Q: What is the target, and where does the binder sit?

A: It is hemolysin from Enterococcus faecalis, possibly just one domain. The binder, an antibody Fv, covers strands, a helix and neighbouring loops, a surface mixing acidic and aromatic side chains. All structures and binding effects here are computed rather than measured, and may be mistaken.

Q: These are the sequences, each chain numbered sequentially.

Target: SNADEVENLYTQVADNEYLVQGRMLIDEFNEVFETDLHMSDVDTMAGYLITALGTIPDEGEKPSFEVGNIKLTAEEMEGTRLLVLRVHFYDEE

Starting binder: VH: EVQLQQSGAELVKPGASVKLSCTASGFTITSVFTHWVKQRPEKGLEWIGRINPSKGEAKYDPKFQDKATITADTSSNTAYLQLSSLTSEDTAVYYCAGYRYPRLPYWGQGTTLTVSS VL: DIQMTQSPASLSASVGETVTITCRASGNIIDRLAWYQQKQGKSPQLLVYNANWLADGVPSRFSGSGSGTQYSLKINSLQPEDFGSYYCQHRGPSGRTFGGGTKLEIK

Predicted complex (target, then binder):
Amino acid sequence: SNADEVENLYTQVADNEYLVQGRMLIDEFNEVFETDLHMSDVDTMAGYLITALGTIPDEGEKPSFEVGNIKLTAEEMEGTRLLVLRVHFYDEE
Amino acid sequence: EVQLQQSGAELVKPGASVKLSCTASGFTITSVFTHWVKQRPEKGLEWIGRINPSKGEAKYDPKFQDKATITADTSSNTAYLQLSSLTSEDTAVYYCAGYRYPRLPYWGQGTTLTVSS
Amino acid sequence: DIQMTQSPASLSASVGETVTITCRASGNIIDRLAWYQQKQGKSPQLLVYNANWLADGVPSRFSGSGSGTQYSLKINSLQPEDFGSYYCQHRGPSGRTFGGGTKLEIK
């Protein structure tokens, strides 16, 4: 078991903004940020965004997808693999 | 205005069950996870668990697994904490808290539960 | 299973002084730590999240620091309204764990 393993899956870069590893599970993202993202047959945040975009971005192309109060941006690609997402939270009153 | 309003103080006998409520106003409970926290006199804060109201899924600290049941009713915009088989160790103030990033967490005012024969 | 050890358990200080409260984790928690203030008879209030980010509306005399297993809350230029109890909290994958708390008394 990996009970003592520590993974650095996200980093806060501004008050409302994070860099998130593509391998972060959707369930882990939901636990950390207390959100409720769901997508059938997709387990990771990289998979979530790629599926939501409907295409695999070229390197340097940084398309975004908005869901609820969250903006997800394909921040860093390695080939066809999405390594890092930029996550921005909007305040809704 | 955004707030969480908790049910009033309870005085109950050992062995009974109690259901404490936490009602959201100014927002919908499905927009947050609702957490429950216990605080006994002269003791610190203890996390009981939390619920994702949109999925109805709850997670608990192991020491509360057989004591607490956390539920939510989206039609009444209310989360609940049910405590079973009450003993004097359950005498405490119970807080609910809701988080919606990036806003500050919202806390209820606390409900005092007294378990006494 | 991460244990959180908070010290000191109680602390007395004068208005205008600087105080530091510490929290030690039994393993690396990579800044997944919050600090809360609780005044007598009131619910807890978030001060710091992710180890060193101030929550909205919290005065700048509060600051969080640390990494790995050791974290601190510093209160510069202590004010009369700062008395109360302070708690650290680890937010881990299996749940949340509070430290034992620190009671801050203002002389």

Would a mutant with heavy F to L at position 33 and light Y to N at position 49 be preferred over the start?

A: No, the start is predicted to bind far better. Heavy F33 rests against target E34, and light Y49 hydrogen-bonds to target Q12 and the D15 backbone. With both rings gone, no reliable pose emerges, and neither mutation can be blamed separately.

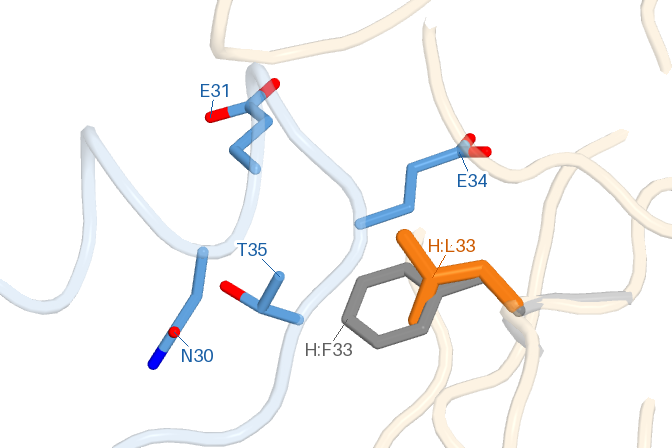
Heavy F to L at position 33, overlaid on the earlier pose near target N30, E31, E34 and T35, with the old side chain gray, the new orange and the target blue. Here and below, any dashes link polar atoms that lie close in one sampled model; the text follows the consensus of the predictions, so the two can differ.

Q: Could heavy Y to L at position 99 cost some grip?

A: No, the predicted grip stays about the same. Leucine lies against target E34 as tyrosine does, suggesting this contact needs no ring. The start remains the current lead.

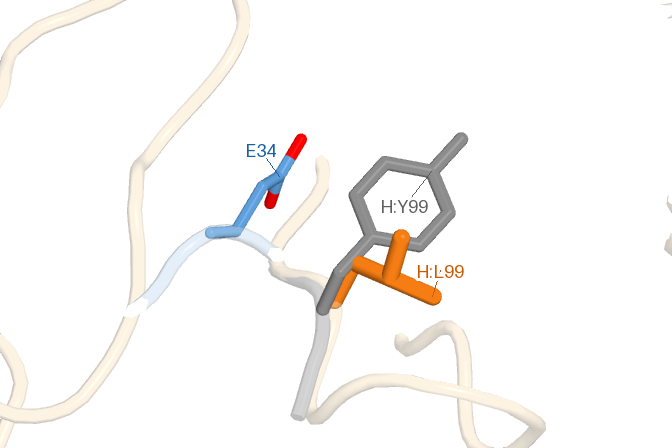
Heavy Y to L at position 99, beside target E34.

Q: With heavy K to M at position 55 and light N to S at position 28, which way would binding move?

A: Sharply downward, the prediction says. The original residues only graze target D36 and V6, respectively, yet the mutant has no dependable pose. Such faint contacts don't explain the drop.

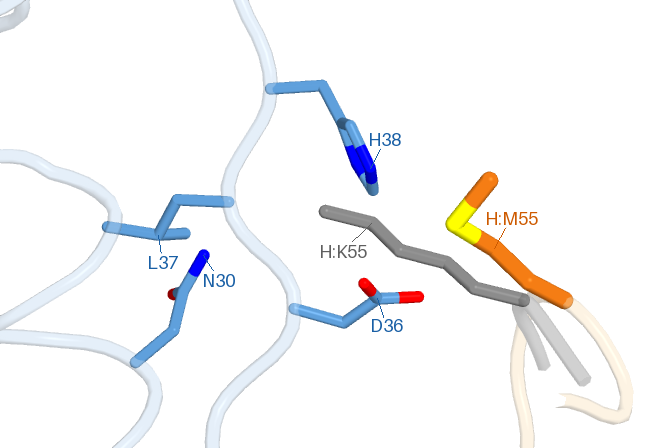
Heavy K to M at position 55, near target N30, D36 and H38.

Q: Would heavy F to W at position 33 make the complex more or less stable?

A: More stable, as modelled. Phenylalanine packs against target E34, while tryptophan also reaches N30 and E31. Its broader ring probably covers this helix end better. This becomes the current lead.

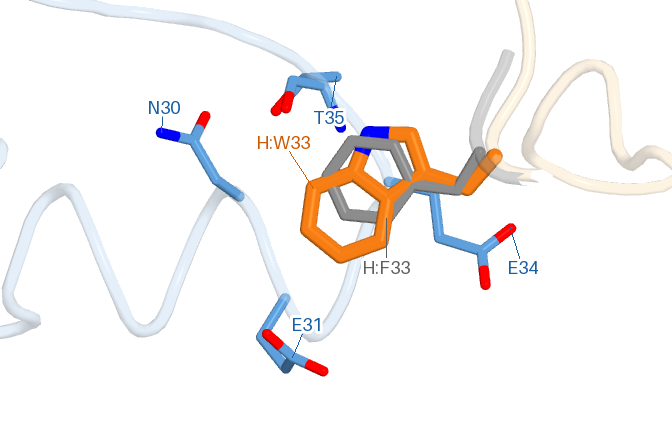
Heavy F to W at position 33, with target N30, E31 and E34.

Q: How does heavy P to Q at position 102 compare in affinity?

A: It is predicted to far outperform the current lead. Proline, in CDR-H3, leans on target N16 and F89. Glutamine hydrogen-bonds to target Y10, Y18 and the V32 backbone, packs against Y18, V32 and F33, and bonds to E34 through its own backbone. Neighbouring heavy Y101 gains backbone bonds to target F33 and E34. Proline has no hydrogen-bond donor, so this new network plausibly outweighs the polar contacts lost elsewhere. The mutation is carried forward.

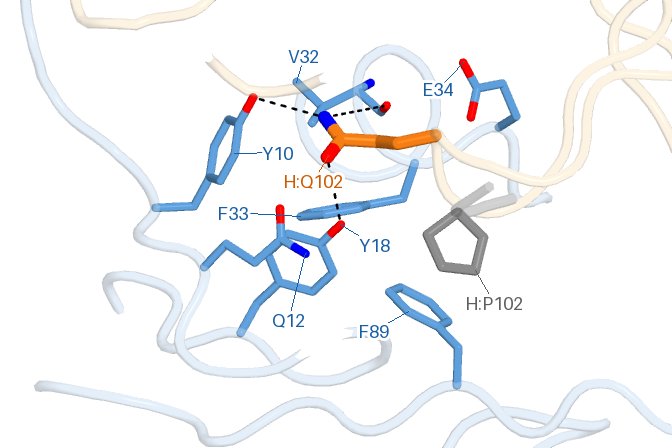
Heavy P to Q at position 102, among target Y10, Y18, V32, F33 and E34.

Q: Would light R to E at position 32 be preferred?

A: No, the current lead is expected to bind far better. This CDR-L1 arginine hydrogen-bonds to target N8 and Y10 and lies against Y10. Glutamate, shorter and oppositely charged, yields no trustworthy pose.

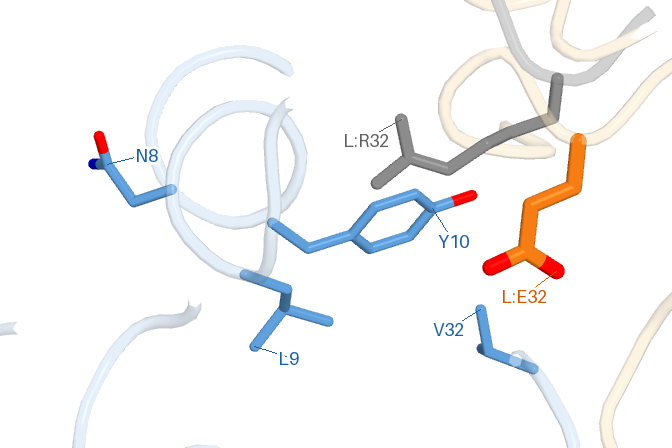
Light R to E at position 32, near target N8 and Y10.

Q: Could heavy Y to R at position 101 weaken the hold?

A: Yes, the modelled hold loosens. Arginine keeps the backbone bonds and the contact with target F89, adding a salt bridge to E92 and a bond to the Y90 backbone. But packing on T35 goes, as does heavy Q102's packing on target Y18. The new charge pair apparently cannot repay that.

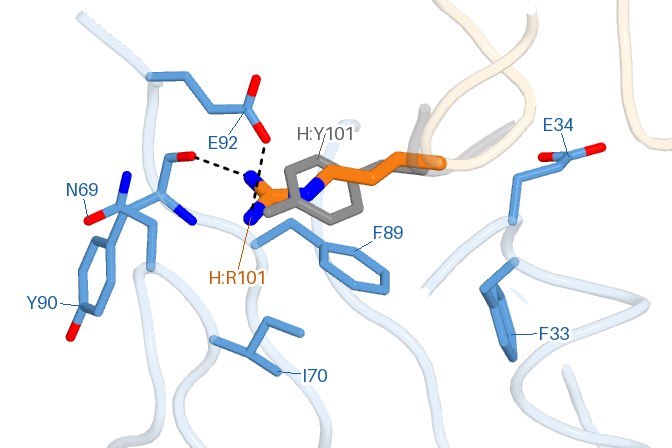
Heavy Y to R at position 101, with target F33, F89, Y90 and E92.

Q: If heavy Y to R at position 101 comes with light I to L at position 30, where does binding go?

A: Far below the current lead, by prediction. Leucine touches target V6 and N8 just as isoleucine does. Heavy R101 again pairs with target E92, but its backbone bond to E34 disappears, along with heavy R103's salt bridge to target D91. The steeper fall suggests leucine adds harm, though its own contacts don't show why.

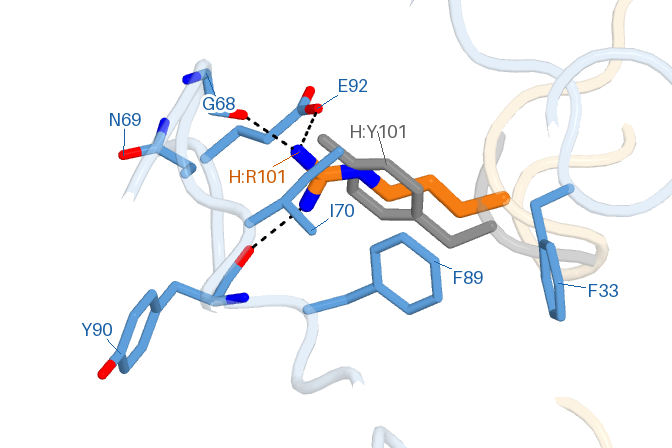
Heavy Y to R at position 101 in the double mutant, near target F33, F89 and E92.

Q: Is the complex more or less stable with light R to W at position 32?

A: Much less stable, as computed. Tryptophan still packs against and hydrogen-bonds to target Y10, but loses N8, while polar contacts reshuffle elsewhere. Holding Y10 alone seems insufficient.

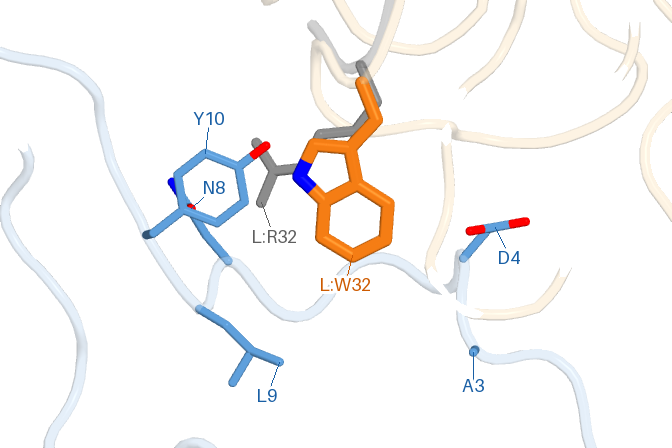
Light R to W at position 32, beside target N8 and Y10.

Q: How does heavy W to Y at position 33 compare?

A: Its predicted affinity falls short. In the current lead, tryptophan covers target N30, E31 and E34 and bonds to the T35 backbone. Tyrosine bonds to the N30 backbone instead and packs only against E34. Like phenylalanine, it seems too small to span the patch.

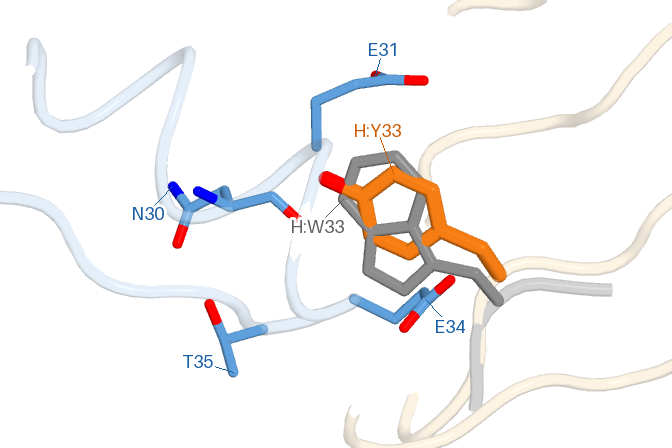
Heavy W to Y at position 33, with target N30, E31, E34 and T35.

Q: Would light R to F at position 32 be favored?

A: No, the current lead is predicted to bind much better. Phenylalanine contacts target Y10 and V32, but its ring cannot replace arginine's hydrogen bonds to N8 and Y10, and the binder shifts position.

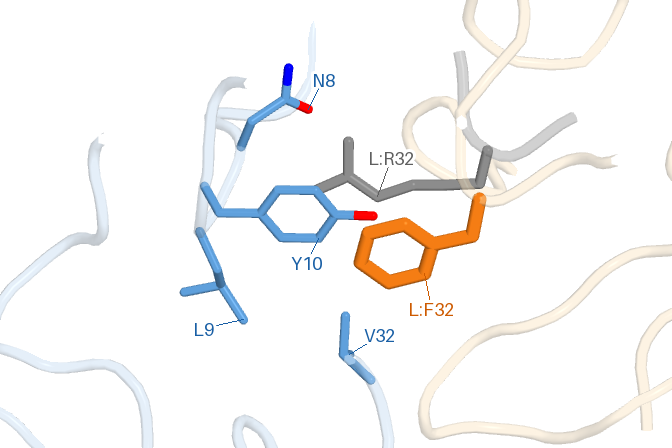
Light R to F at position 32, near target N8, Y10 and V32.

Q: Could heavy R to K at position 103, with light S to V at position 94, cost some grip?

A: No, the predicted grip tightens. Lysine keeps arginine's hydrogen bond to target N16 but forms its salt bridge with D15 instead of D91. Light position 94 makes no lasting target contact either way. Lysine is the more visible change, but the credit cannot be divided. Both mutations enter the current lead.

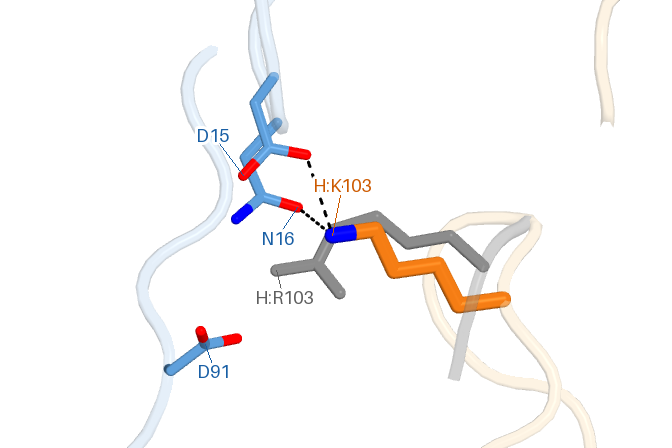
Heavy R to K at position 103, with target D15, N16 and D91.

Q: Which way would heavy K to N at position 103 move binding?

A: Downward, most likely, according to the prediction. Short, neutral asparagine loses both target D15 and N16, and heavy Y101 and Q102 lose their backbone bonds to target E34. This acidic spot appears to want a long, positive side chain.

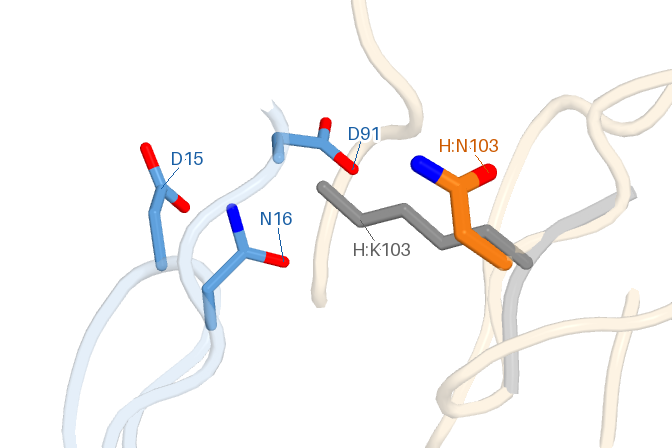
Heavy K to N at position 103, near target D15, N16 and D91.

Q: Would light R to L at position 32 leave the complex more or less stable?

A: Far less stable, as modelled. Leucine keeps the packing against target Y10 but none of the hydrogen bonds. Arginine's long reach and multiple donors probably let it hold N8 and Y10 together, which no tested replacement is seen to do.

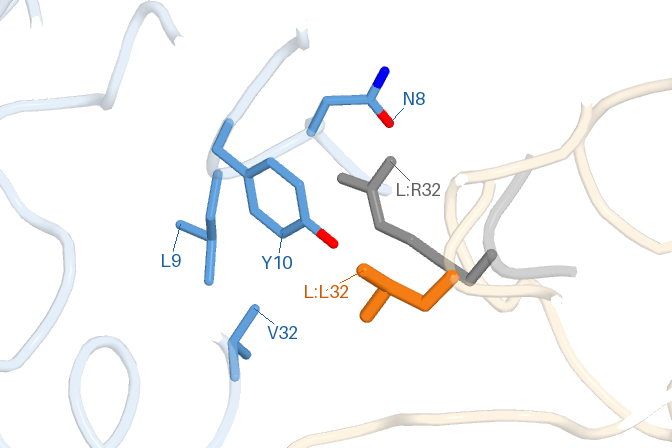
Light R to L at position 32, beside target N8 and Y10.

Q: How does light Y to G at position 49 compare in affinity?

A: It is predicted to fall far short. This framework tyrosine packs against and hydrogen-bonds to target Q12, whereas glycine makes no lasting contact. Heavy Y101 also loses its backbone bonds to target F33 and E34, so the tyrosine may help seat CDR-H3.

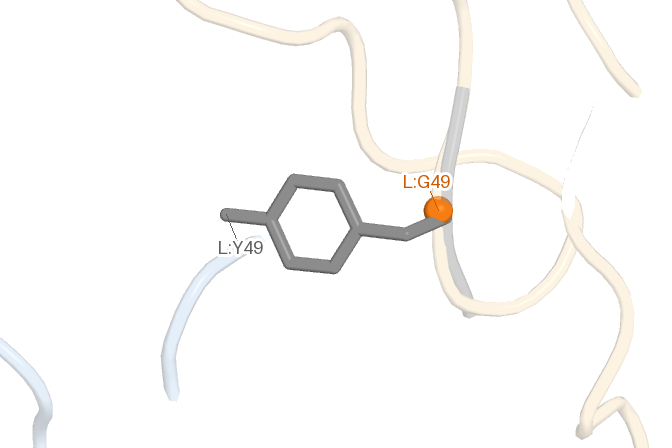
Light Y to G at position 49, with the old binder overlaid on the new pose and no target residue close enough to draw.

Q: Which design comes out best overall?

A: The one carrying heavy W33, Q102 and K103 and light V94. It is predicted to bind far better than the start, with a confidently modelled interface.

Final binder: VH: EVQLQQSGAELVKPGASVKLSCTASGFTITSVWTHWVKQRPEKGLEWIGRINPSKGEAKYDPKFQDKATITADTSSNTAYLQLSSLTSEDTAVYYCAGYRYQKLPYWGQGTTLTVSS VL: DIQMTQSPASLSASVGETVTITCRASGNIIDRLAWYQQKQGKSPQLLVYNANWLADGVPSRFSGSGSGTQYSLKINSLQPEDFGSYYCQHRGPVGRTFGGGTKLEIK

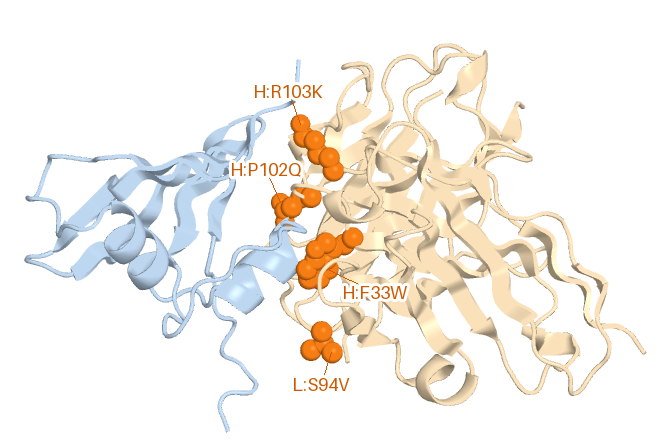
The final complex, target pale blue and binder pale orange, with side chains that differ from the start as orange spheres.

Q: What does this target want from a binder?

A: The predictions favor glutamine at heavy 102, bonding to target Y10 and Y18, beside a tyrosine at heavy 101 whose backbone holds target F33 and E34. They favor broad tryptophan at heavy 33 over target N30, E31 and E34, and a long cation at heavy 103 near target D15. On the light chain, they favor arginine at 32 for target N8 and Y10, and tyrosine at 49 for target Q12. Heavy 99 tolerates leucine.

They disfavor proline at heavy 102, smaller rings at heavy 33, asparagine at heavy 103, glycine at light 49, and acidic or hydrophobic replacements at light 32. Even on this acidic target, trading the ring at heavy 101 for a salt bridge is predicted to weaken binding.